Antibody Fv design against a Pseudomonas DUF7674 family protein

Target sequence: MSHSSMPRLESIPAFYEFVRSAFPDIATKANRKYFDEWGDPLPQFEYSWFHSLANALNVQMNRGVAPGNHLPLFTLISDALGDCSAEVRNCIDVSFVENLFWQVPADKAEGYWQQLPDPLKQLYLQFHRRAPA

Starting Fv: VH: EVQLVQSGAEVKKPGSSVKVSCKASGGSFRRSSVSWVRQAPGQGLEWMGVIYPINGGTNYAQKFQGRVTITADESTSTAYMELSSLRSEDTAVYYCARKPVETADVEGPTYWGQGTLVTVSS VL: NFMLTQPHSVSESPGKTVTISCTRSSGSIIDHGVQWYQQRPGSAPTTVIYDDDARPSGVPDRFSGSIDSSSNSASLTISGLKTEDEADYYCQSSDYSLRISVFGGGTKLTVL

Co-folded model of the target and the binder:
């Protein structure tokens, strides 16, 4: 039983807890964005929370935070695609990746895009049909 | 651009109610929160409550629970605050404040209405 | 509920730097975030800092915000003070568990 990689993520609540525990600073920012919008947790809160995580990252990009500060998070999410349930895969695709780079100017998106793991780039291109930069 | 325009000043008698409106323009009304804040003459800002138009959820400060009702009409992009059983100490300027969350622009600050003076006197 | 405590007043000379504190009584200030508002007499408040340290478009970079987790406080710092900075300043923070928000008592800044 080796822990050299992340555990298989069967459910969105489990995925949420894993990300929140591993990256508490950005997760706190995602929480702020979620509750500023909704007030109370809705059904499927953890699914929608990944939309808020993408938006928190978009704000980080707009504020000029270097891509290296968030690369470990992108790597974790990309690794989850390698061994996860269909619902977690859908969450990464639709809730997180689809909303990444929203309203981020090209010059601020470029460094993040260049370092984004290839599995996430492919999901982004499948939906948006072009890179953000 | 985000703008909030409030209804005009009102003079009320003790024991009555007042309903102040706050019409929002710019950004997504649905994907924001609208708070109501009051300021009595010479005093600080006092949070009264909030509504989330996306689901109609509200939360109120304990001091106003039972007297305040905050509503929103998505079709007109207008929030309302009704305060009942008015007393002279409810004389204040009432502000709406809107915090957009997922705007078409950069994550934005709180935007404030111009304020509505409510005077409660016999 | 929780309280946010600010000094009642601060003063400083033009060109100098002032810091206004905002201390949260319970719950972690860094978990809930802080906004800062400026209010001139007869006017609605305006946001000078949101999300702890972000400046809205049009707010000069001499306004800055910070958080000190060890003292559970936020600070608004205004450098290069100008006479037009004379105003009341309020901090605000929320509690996402209680679903409420609270303002500090306000600080009157005098520029002499």
């Amino acid at each position: 039983m080796s822990h050299s990689s992340m555990p298989r993520l069967e459910s969105i609540p489990a995925f949420y807890e894993f990300v929140r525990s591993a990256f508490p600073d950005i997760a706190t920012k995602a929480n702020r964005k979620y509750f500023d919008e909704w007030g109370d947790p809705l059904p499927q809160f953890e699914y929608s929370w990944f939309h808020s995580l993408a938006n928190a990252l978009n704000v980080q990009m707009n504020r000029g935070v270097a891509p290296g500060n968030h690369l470990p998070l992108f790597t974790l999410i990309s690794d989850a695609l390698g061994d996860c349930s269909a619902e977690v895969r859908n969450c990464i695709d639709v809730s997180f990746v689809e909303n990444l780079f929203w309203q981020v100017p090209a010059d601020k998106a470029e460094g993040y895009w260049q370092q984004l793991p290839d599995p996430l780039k492919q999901l982004y291109l499948q939906f948006h049909r072009r890179a953000p930069a | 651009e985000v703008q909030l325009v409030q209804s005009g000043a009102e003079v009320k008698k003790p024991g009555s109610s007042v309903k102040v409106s706050c019409k929002a323009s710019g950004g997504s009304f649905r994907r924001s929160s609208v708070s109501w804040v009051r300021q009595a003459p010479g005093q600080g800002l006092e949070w009264m409550g909030v509504i989330y138009p996306i689901n109609g959820g509200t939360n109120y400060a304990q001091k106003f629970q039972g007297r305040v009702t905050i509503t929103a009409d998505e079709s007109t992009s207008t929030a309302y605050m009704e305060l009942s059983s008015l007393r002279s100490e409810d004389t204040a300027v009432y502000y709406c404040a809107r915090k957009p969350v997922e705007t078409a622009d950069v994550e934005g600050p709180t935007y404030w209405g111009q304020g509505t003076l409510v005077t409660v006197s016999s | 509920n929780f309280m946010l405590t600010q000094p009642h007043s601060v003063s400083e000379s033009p060109g100098k730097t002032v810091t206004i504190s905002c201390t949260r009584s319970s719950g972690s200030i860094i978990d809930h975030g802080v906004q800062w508002y400026q209010q001139r007499p007869g006017s609605a408040p305006t946001t000078v800092i949101y999300d702890d340290d972000a400046r809205p478009s049009g707010v000069p970079d001499r306004f800055s915000g910070s958080i000190d987790s060890s003292s559970n406080s936020a600070s608004l710092t205004i450098s290069g003070l100008k006479t037009e900075d004379e105003a009341d300043y309020y901090c605000q923070s929320s509690d996402y568990s209680l679903r409420i928000s609270v303002f500090g008592g306000g600080t009157k800044l005098t520029v002499l």

The site on the DUF7674 protein centres on a helix carrying basic Arg32 and Lys33, then acidic Asp36 and Glu37, then Trp38. Gly39 and Asp40 follow in a loop, while Asn55 to Arg63 and Trp102 to Val104 lie alongside.

Binder residues are marked HC (heavy chain) or LC (light chain) and numbered sequentially along each chain; unmarked residues are the target's. Each variant is built on and compared with the reference, the best design so far, initially the starting Fv. All structures and binding effects here are computed, not measured.

1. Swapping HC serine 32 to arginine and HC asparagine 55 to isoleucine gives a poorer predicted binder. HC Ser32 has no stable contact, but HC Asn55 hydrogen-bonds to the Trp38 backbone, which an isoleucine side chain cannot do. That loss is only a possible cause, since the variant cannot be placed reliably on the target.

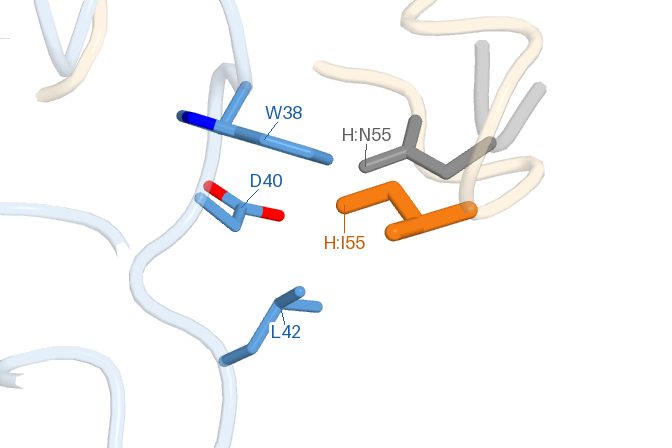
HC asparagine 55 to isoleucine near Trp38, Asp40 and Leu42, with the old side chain gray, the new one orange and target residues blue. Only one of the repeated predictions is pictured each time, with dashes for its possible hydrogen bonds; the text counts only contacts that most of the models share.

2. With HC valine 101 to threonine and LC isoleucine 30 to threonine, the variant comes out ahead in the prediction and becomes the reference. HC Thr101 stays against Asp36 and Glu37 but loses a backbone hydrogen bond to Lys33; LC Thr30 keeps its backbone bond to Arg32. HC Ala104 now meets Gln103 and HC Val106 meets Asn62, while HC Arg31 loses its packing against Glu37. Threonine's hydroxyl may suit these charged surroundings, though neither swap is tested alone.

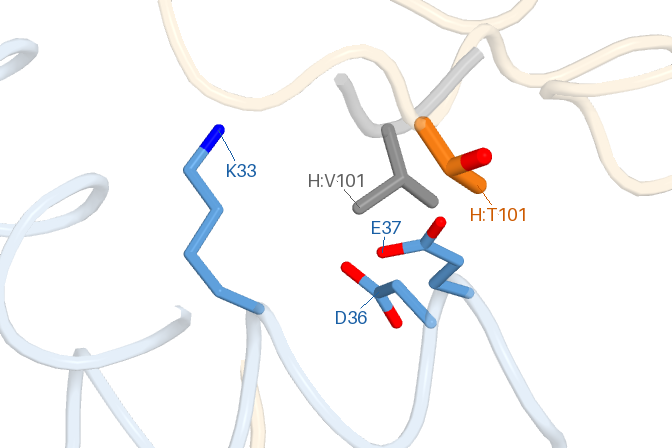
HC valine 101 to threonine beside Lys33, Asp36 and Glu37.

3. HC isoleucine 54 to arginine, HC aspartate 105 to arginine and LC aspartate 52 to tryptophan are together predicted to be very harmful. In the reference, HC Ile54 rests on Trp38, HC Asp105 grazes Gln103 and LC Asp52 forms a salt bridge with Arg32. No dependable binding mode emerges, plausibly because both hydrophobic packing and charge pairing are disrupted.

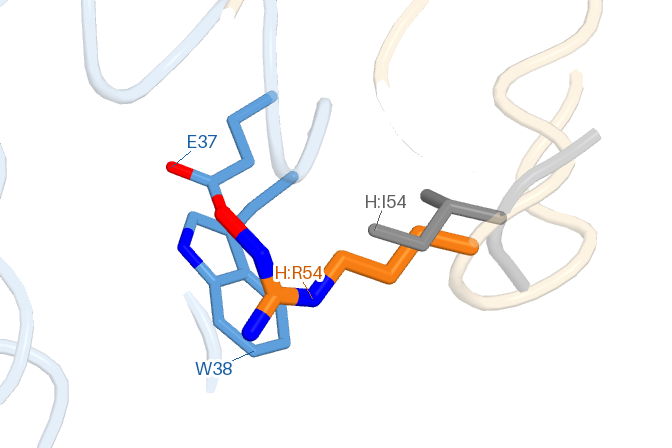
HC isoleucine 54 to arginine beside Glu37 and Trp38.

4. HC glutamate 107 to aspartate, LC threonine 30 to valine and LC aspartate 31 to glutamate make a better predicted binder, and all are kept. Neither acid at HC 107 holds a lasting contact. LC Val30 retains the backbone hydrogen bond to Arg32, and LC Glu31 adds its own where aspartate only brushes the helix. LC Tyr96 gains packing and a hydrogen bond with Asp36, and HC Thr103 reaches Asn58. These gains may outweigh losing the HC Lys99 salt bridge to Asp36 and the HC Val106 contact with Asn62.

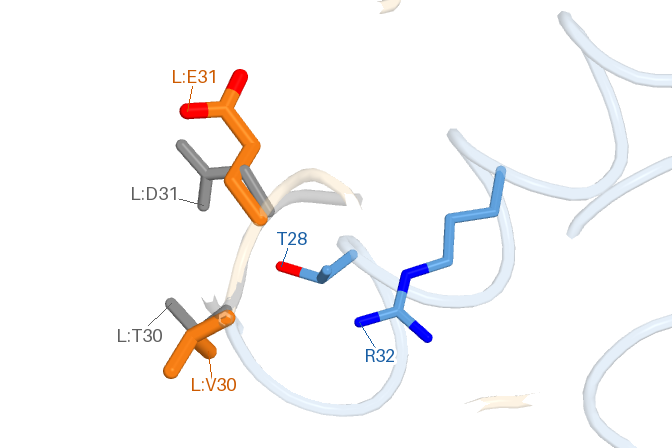
LC threonine 30 to valine and LC aspartate 31 to glutamate near Thr28 and Arg32.

5. Changing LC valine 30 to isoleucine and LC glutamate 31 to aspartate puts the variant behind in the prediction. With these starting residues restored, LC 30 still bonds to Arg32 but LC 31 does not, and LC Tyr96 loses its packing against Asp36. New HC contacts with Asn62, Trp102 and Gln103 apparently do not compensate. This supports the valine and glutamate pair without separating their effects.

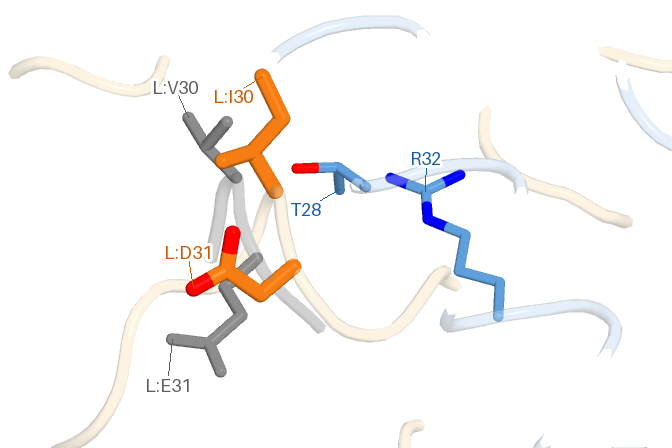
LC valine 30 to isoleucine and LC glutamate 31 to aspartate near Thr28 and Arg32.

6. A far poorer predicted binder results from HC arginine 31 to serine, HC asparagine 55 to aspartate and LC alanine 54 to arginine. Its placement is uncertain, so any explanation rests on the old contacts. Serine cannot keep the HC Arg31 salt bridge to Glu37, aspartate replaces the amide that bonds to the Trp38 backbone, and LC Arg54 may be repelled by nearby Arg63.

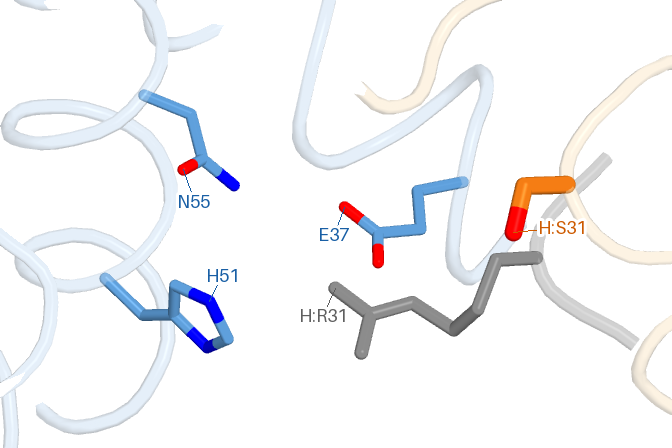
HC arginine 31 to serine with the target's Glu37, His51 and Asn55.

7. HC threonine 101 to lysine with HC alanine 104 to arginine comes out far behind in the prediction. HC Lys101 gains a salt bridge to Glu37 but leaves Asp36, and HC Arg104 only skims Gln103, where alanine sits snugly. HC Tyr52 and HC Lys99 also stop packing against Asp36, although the latter regains its salt bridge. The long side chains seem to cost more in fit than they return in charge pairing.

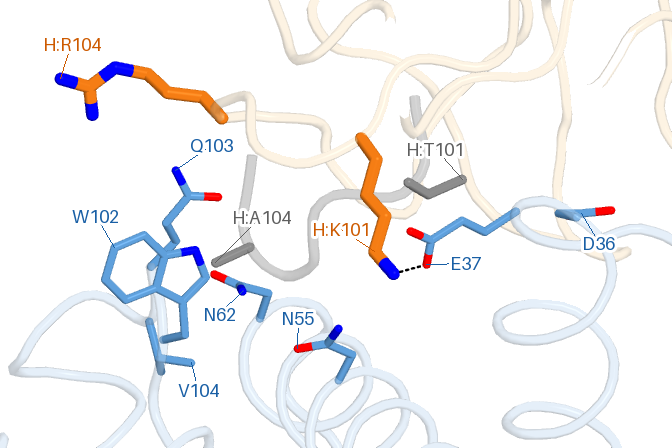
HC threonine 101 to lysine and HC alanine 104 to arginine with Asp36, Glu37 and Gln103.

8. Combining LC glutamate 31 to tyrosine, LC glycine 33 to phenylalanine and LC tyrosine 50 to phenylalanine is predicted to be very harmful. In the reference, LC Glu31 bonds to Arg32, LC Gly33 lies just beside that arginine, and the framework residue LC Tyr50 brushes Arg63. New rings may crowd Arg32, but there is no trustworthy model of the complex to confirm it.

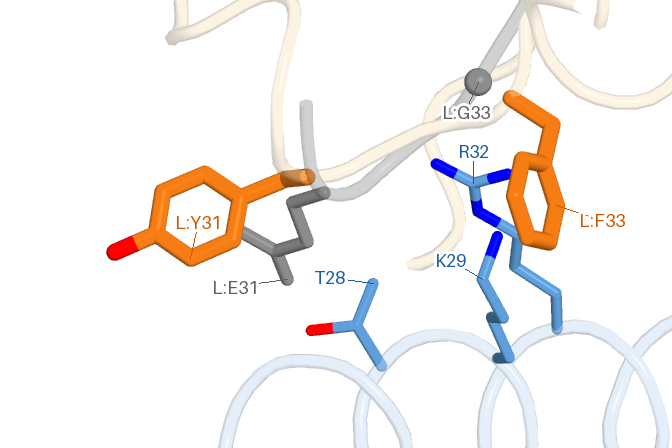
LC glutamate 31 to tyrosine and LC glycine 33 to phenylalanine, overlaid on the reference pose near Thr28, Lys29 and Arg32.

9. LC alanine 54 to serine plus LC tyrosine 96 to phenylalanine yields a poorer predicted binder. LC Phe96 still lies against Arg32 and Phe35 but loses tyrosine's hydrogen bond and packing with Asp36. LC Ser54 gains a hydrogen bond to Arg63, while LC Asp51 loses its salt bridge there. The missing hydroxyl is a likely contributor, though it is not isolated.

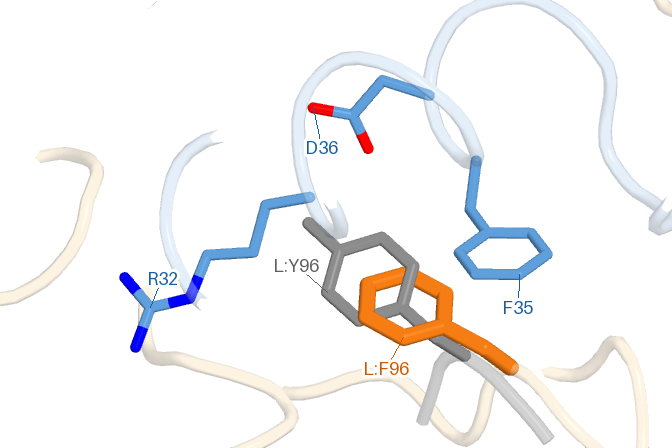
LC tyrosine 96 to phenylalanine beside Arg32, Phe35 and Asp36.

10. The prediction puts HC isoleucine 54 to leucine with LC histidine 32 to glutamine behind the reference. Leucine covers Glu37 and Trp38 as isoleucine does, and LC 32 remains at the fringe of Arg32. Elsewhere, HC Thr103 leaves Asn58 and HC Lys99 regains its salt bridge to Asp36. The contacts do not clearly explain the result.

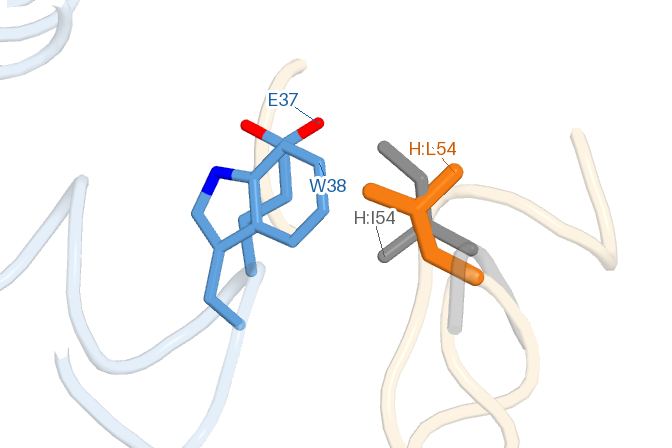
HC isoleucine 54 to leucine beside Glu37 and Trp38.

11. HC serine 33 to asparagine and HC glycine 57 to leucine are jointly predicted to be helpful, giving a new reference. HC Asn33 hydrogen-bonds to the backbone of Asp36, a residue that serine hardly reaches. HC Leu57 lies across Gly39 and Asp40, where glycine makes no stable contact. HC Ala104 and HC Val106 also engage Asn62, while HC Thr103 leaves Asn58. Added reach at either swapped position could explain the gain.

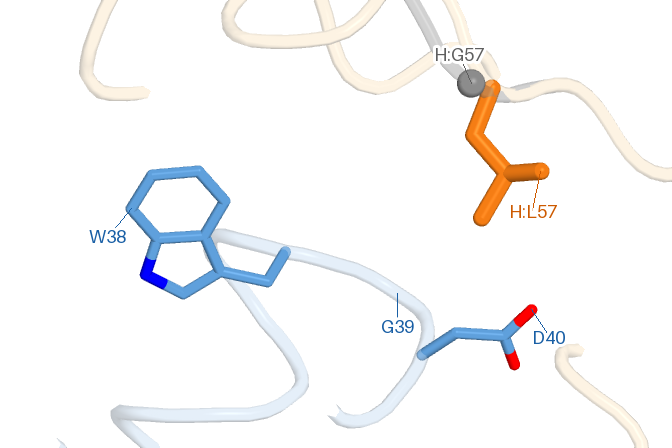
HC glycine 57 to leucine beside Trp38, Gly39 and Asp40.

12. Swapping HC threonine 103 to leucine and LC arginine 99 to asparagine is predicted to be harmless but no help, so the reference stands. HC 103 trades its contacts with Lys33 and Asn55 for packing against Gln103, and its loop lets go of Asn62. LC Asn99 stays against Gly39 and replaces the Asp40 salt bridge with a hydrogen bond, which may be an adequate substitute.

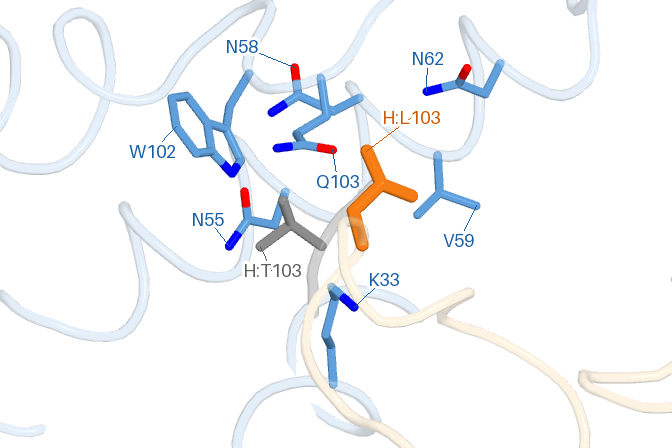
HC threonine 103 to leucine with the target's Lys33, Asn55 and Gln103.

13. HC leucine 57 to serine with HC threonine 103 to serine comes out about level in the prediction and is not kept. HC Ser57 gives up leucine's packing, while HC Ser103 exchanges the backbone bond to Lys33 for a hydrogen bond to the target's Asn55. Either the swaps offset each other or leucine contributes little.

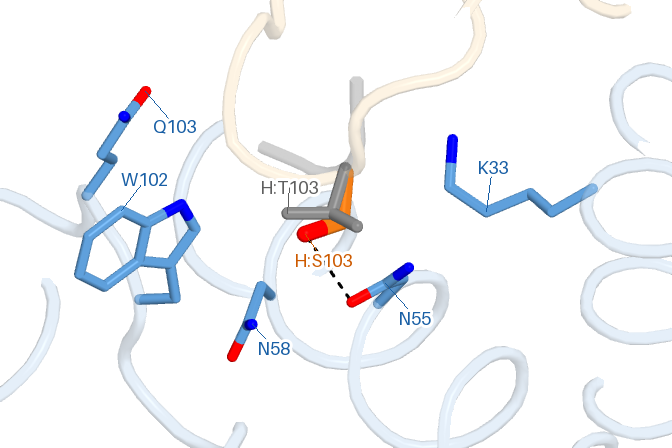
HC threonine 103 to serine with the target's Lys33, Asn55 and Asn58.

14. Predicted binding hardly changes with HC alanine 104 to threonine and LC tyrosine 50 to tryptophan, and the reference stays. HC Thr104 keeps Gln103 but loses Asn58 and Asn62, and LC Trp50 merely grazes Val59. LC Asp51 loses its salt bridge to Arg63. New hydrogen bonds from HC Thr101 to Glu37 and from the HC Glu102 backbone to Lys33 may restore the balance.

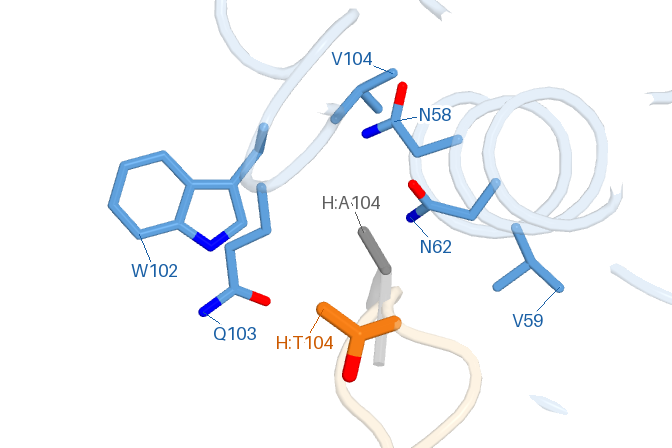
HC alanine 104 to threonine near Asn58, Asn62 and Gln103.

15. With HC threonine 103 to asparagine and LC glycine 33 to tryptophan, the variant is a much poorer predicted binder. Tryptophan packs against Arg32 and hydrogen-bonds to Asp36, but LC Asp51 now sits near the like-charged Asp36 and cedes Arg63 to LC Asp53. HC Asn103 makes only glancing contacts, and its loop releases Asn62. Since other variants tolerate changes at HC 103, and variant 8 also puts a ring at LC 33, bulk there is the likelier cause.

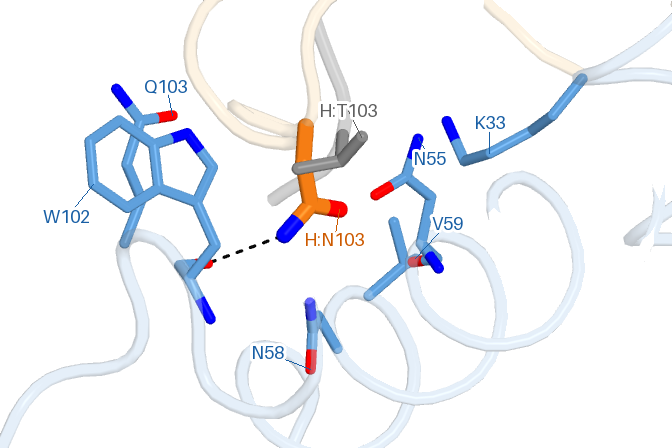
HC threonine 103 to asparagine with the target's Lys33, Asn55, Trp102 and Gln103.

16. HC threonine 103 to aspartate, HC alanine 104 to valine and HC proline 109 to glutamine are predicted to be neutral overall and are not carried forward. HC Asp103 leaves Lys33 and Asn55 to hydrogen-bond with Gln103. HC Val104 nestles against Asn58, Asn62 and Gln103 without alanine's backbone bond, and HC 109 still makes no stable contact. LC Asp51 switches from Arg63 to Lys29. This edge of the site seems to accept several arrangements.

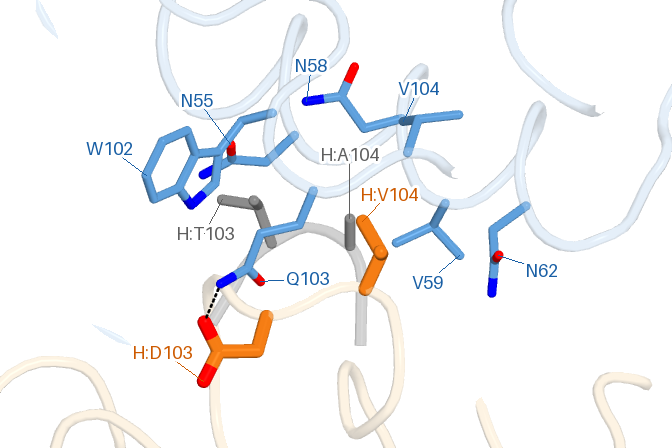
HC alanine 104 to valine and HC threonine 103 to aspartate near Asn58, Asn62 and Gln103.

The best design is variant 11, a far better predicted binder than the start, with a confidently modelled interface. It carries HC Asn33, Leu57, Thr101 and Asp107, and LC Val30 and Glu31.

Final Fv: VH: EVQLVQSGAEVKKPGSSVKVSCKASGGSFRRSNVSWVRQAPGQGLEWMGVIYPINGLTNYAQKFQGRVTITADESTSTAYMELSSLRSEDTAVYYCARKPTETADVDGPTYWGQGTLVTVSS VL: NFMLTQPHSVSESPGKTVTISCTRSSGSIVEHGVQWYQQRPGSAPTTVIYDDDARPSGVPDRFSGSIDSSSNSASLTISGLKTEDEADYYCQSSDYSLRISVFGGGTKLTVL

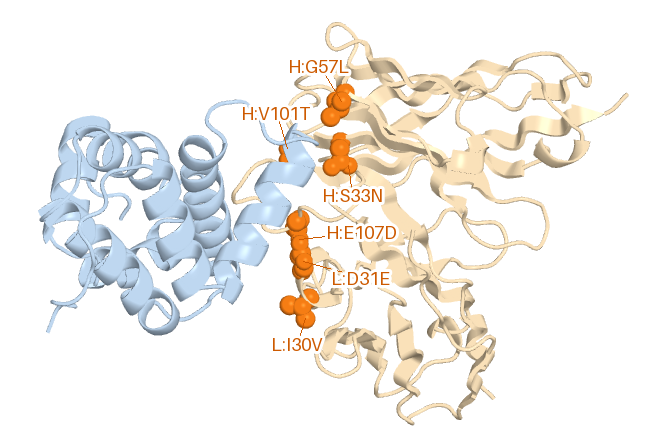
The final complex, with the target pale blue, the binder pale orange and side chains that differ from the start as orange spheres.

The predictions favor close, largely polar contact from Arg32 to Asp40, though every variant combines swaps, so individual preferences are inferences. Arg32 is best served by an acid at LC 52 and backbone hydrogen bonds from LC Val30 and LC Glu31. Around Asp36 and Glu37, the favored set is tyrosine at LC 96, asparagine at HC 33, compact threonine at HC 101 and arginine at HC 31. Trp38 takes packing from HC Tyr52 and HC Ile54, plus a bond to its backbone from the HC Asn55 amide. Asp40 appears to accept either a basic or a neutral polar partner at LC 99, and there is latitude at HC 57, at HC 103 and, among small residues, at HC 104.

The predictions argue against rings at LC 33, long basic side chains at HC 101 and HC 104 together, and removing the polar groups that meet Arg32, Asp36, Glu37 and Trp38. They favor keeping the close fit around Asp36 over adding a salt bridge at its expense.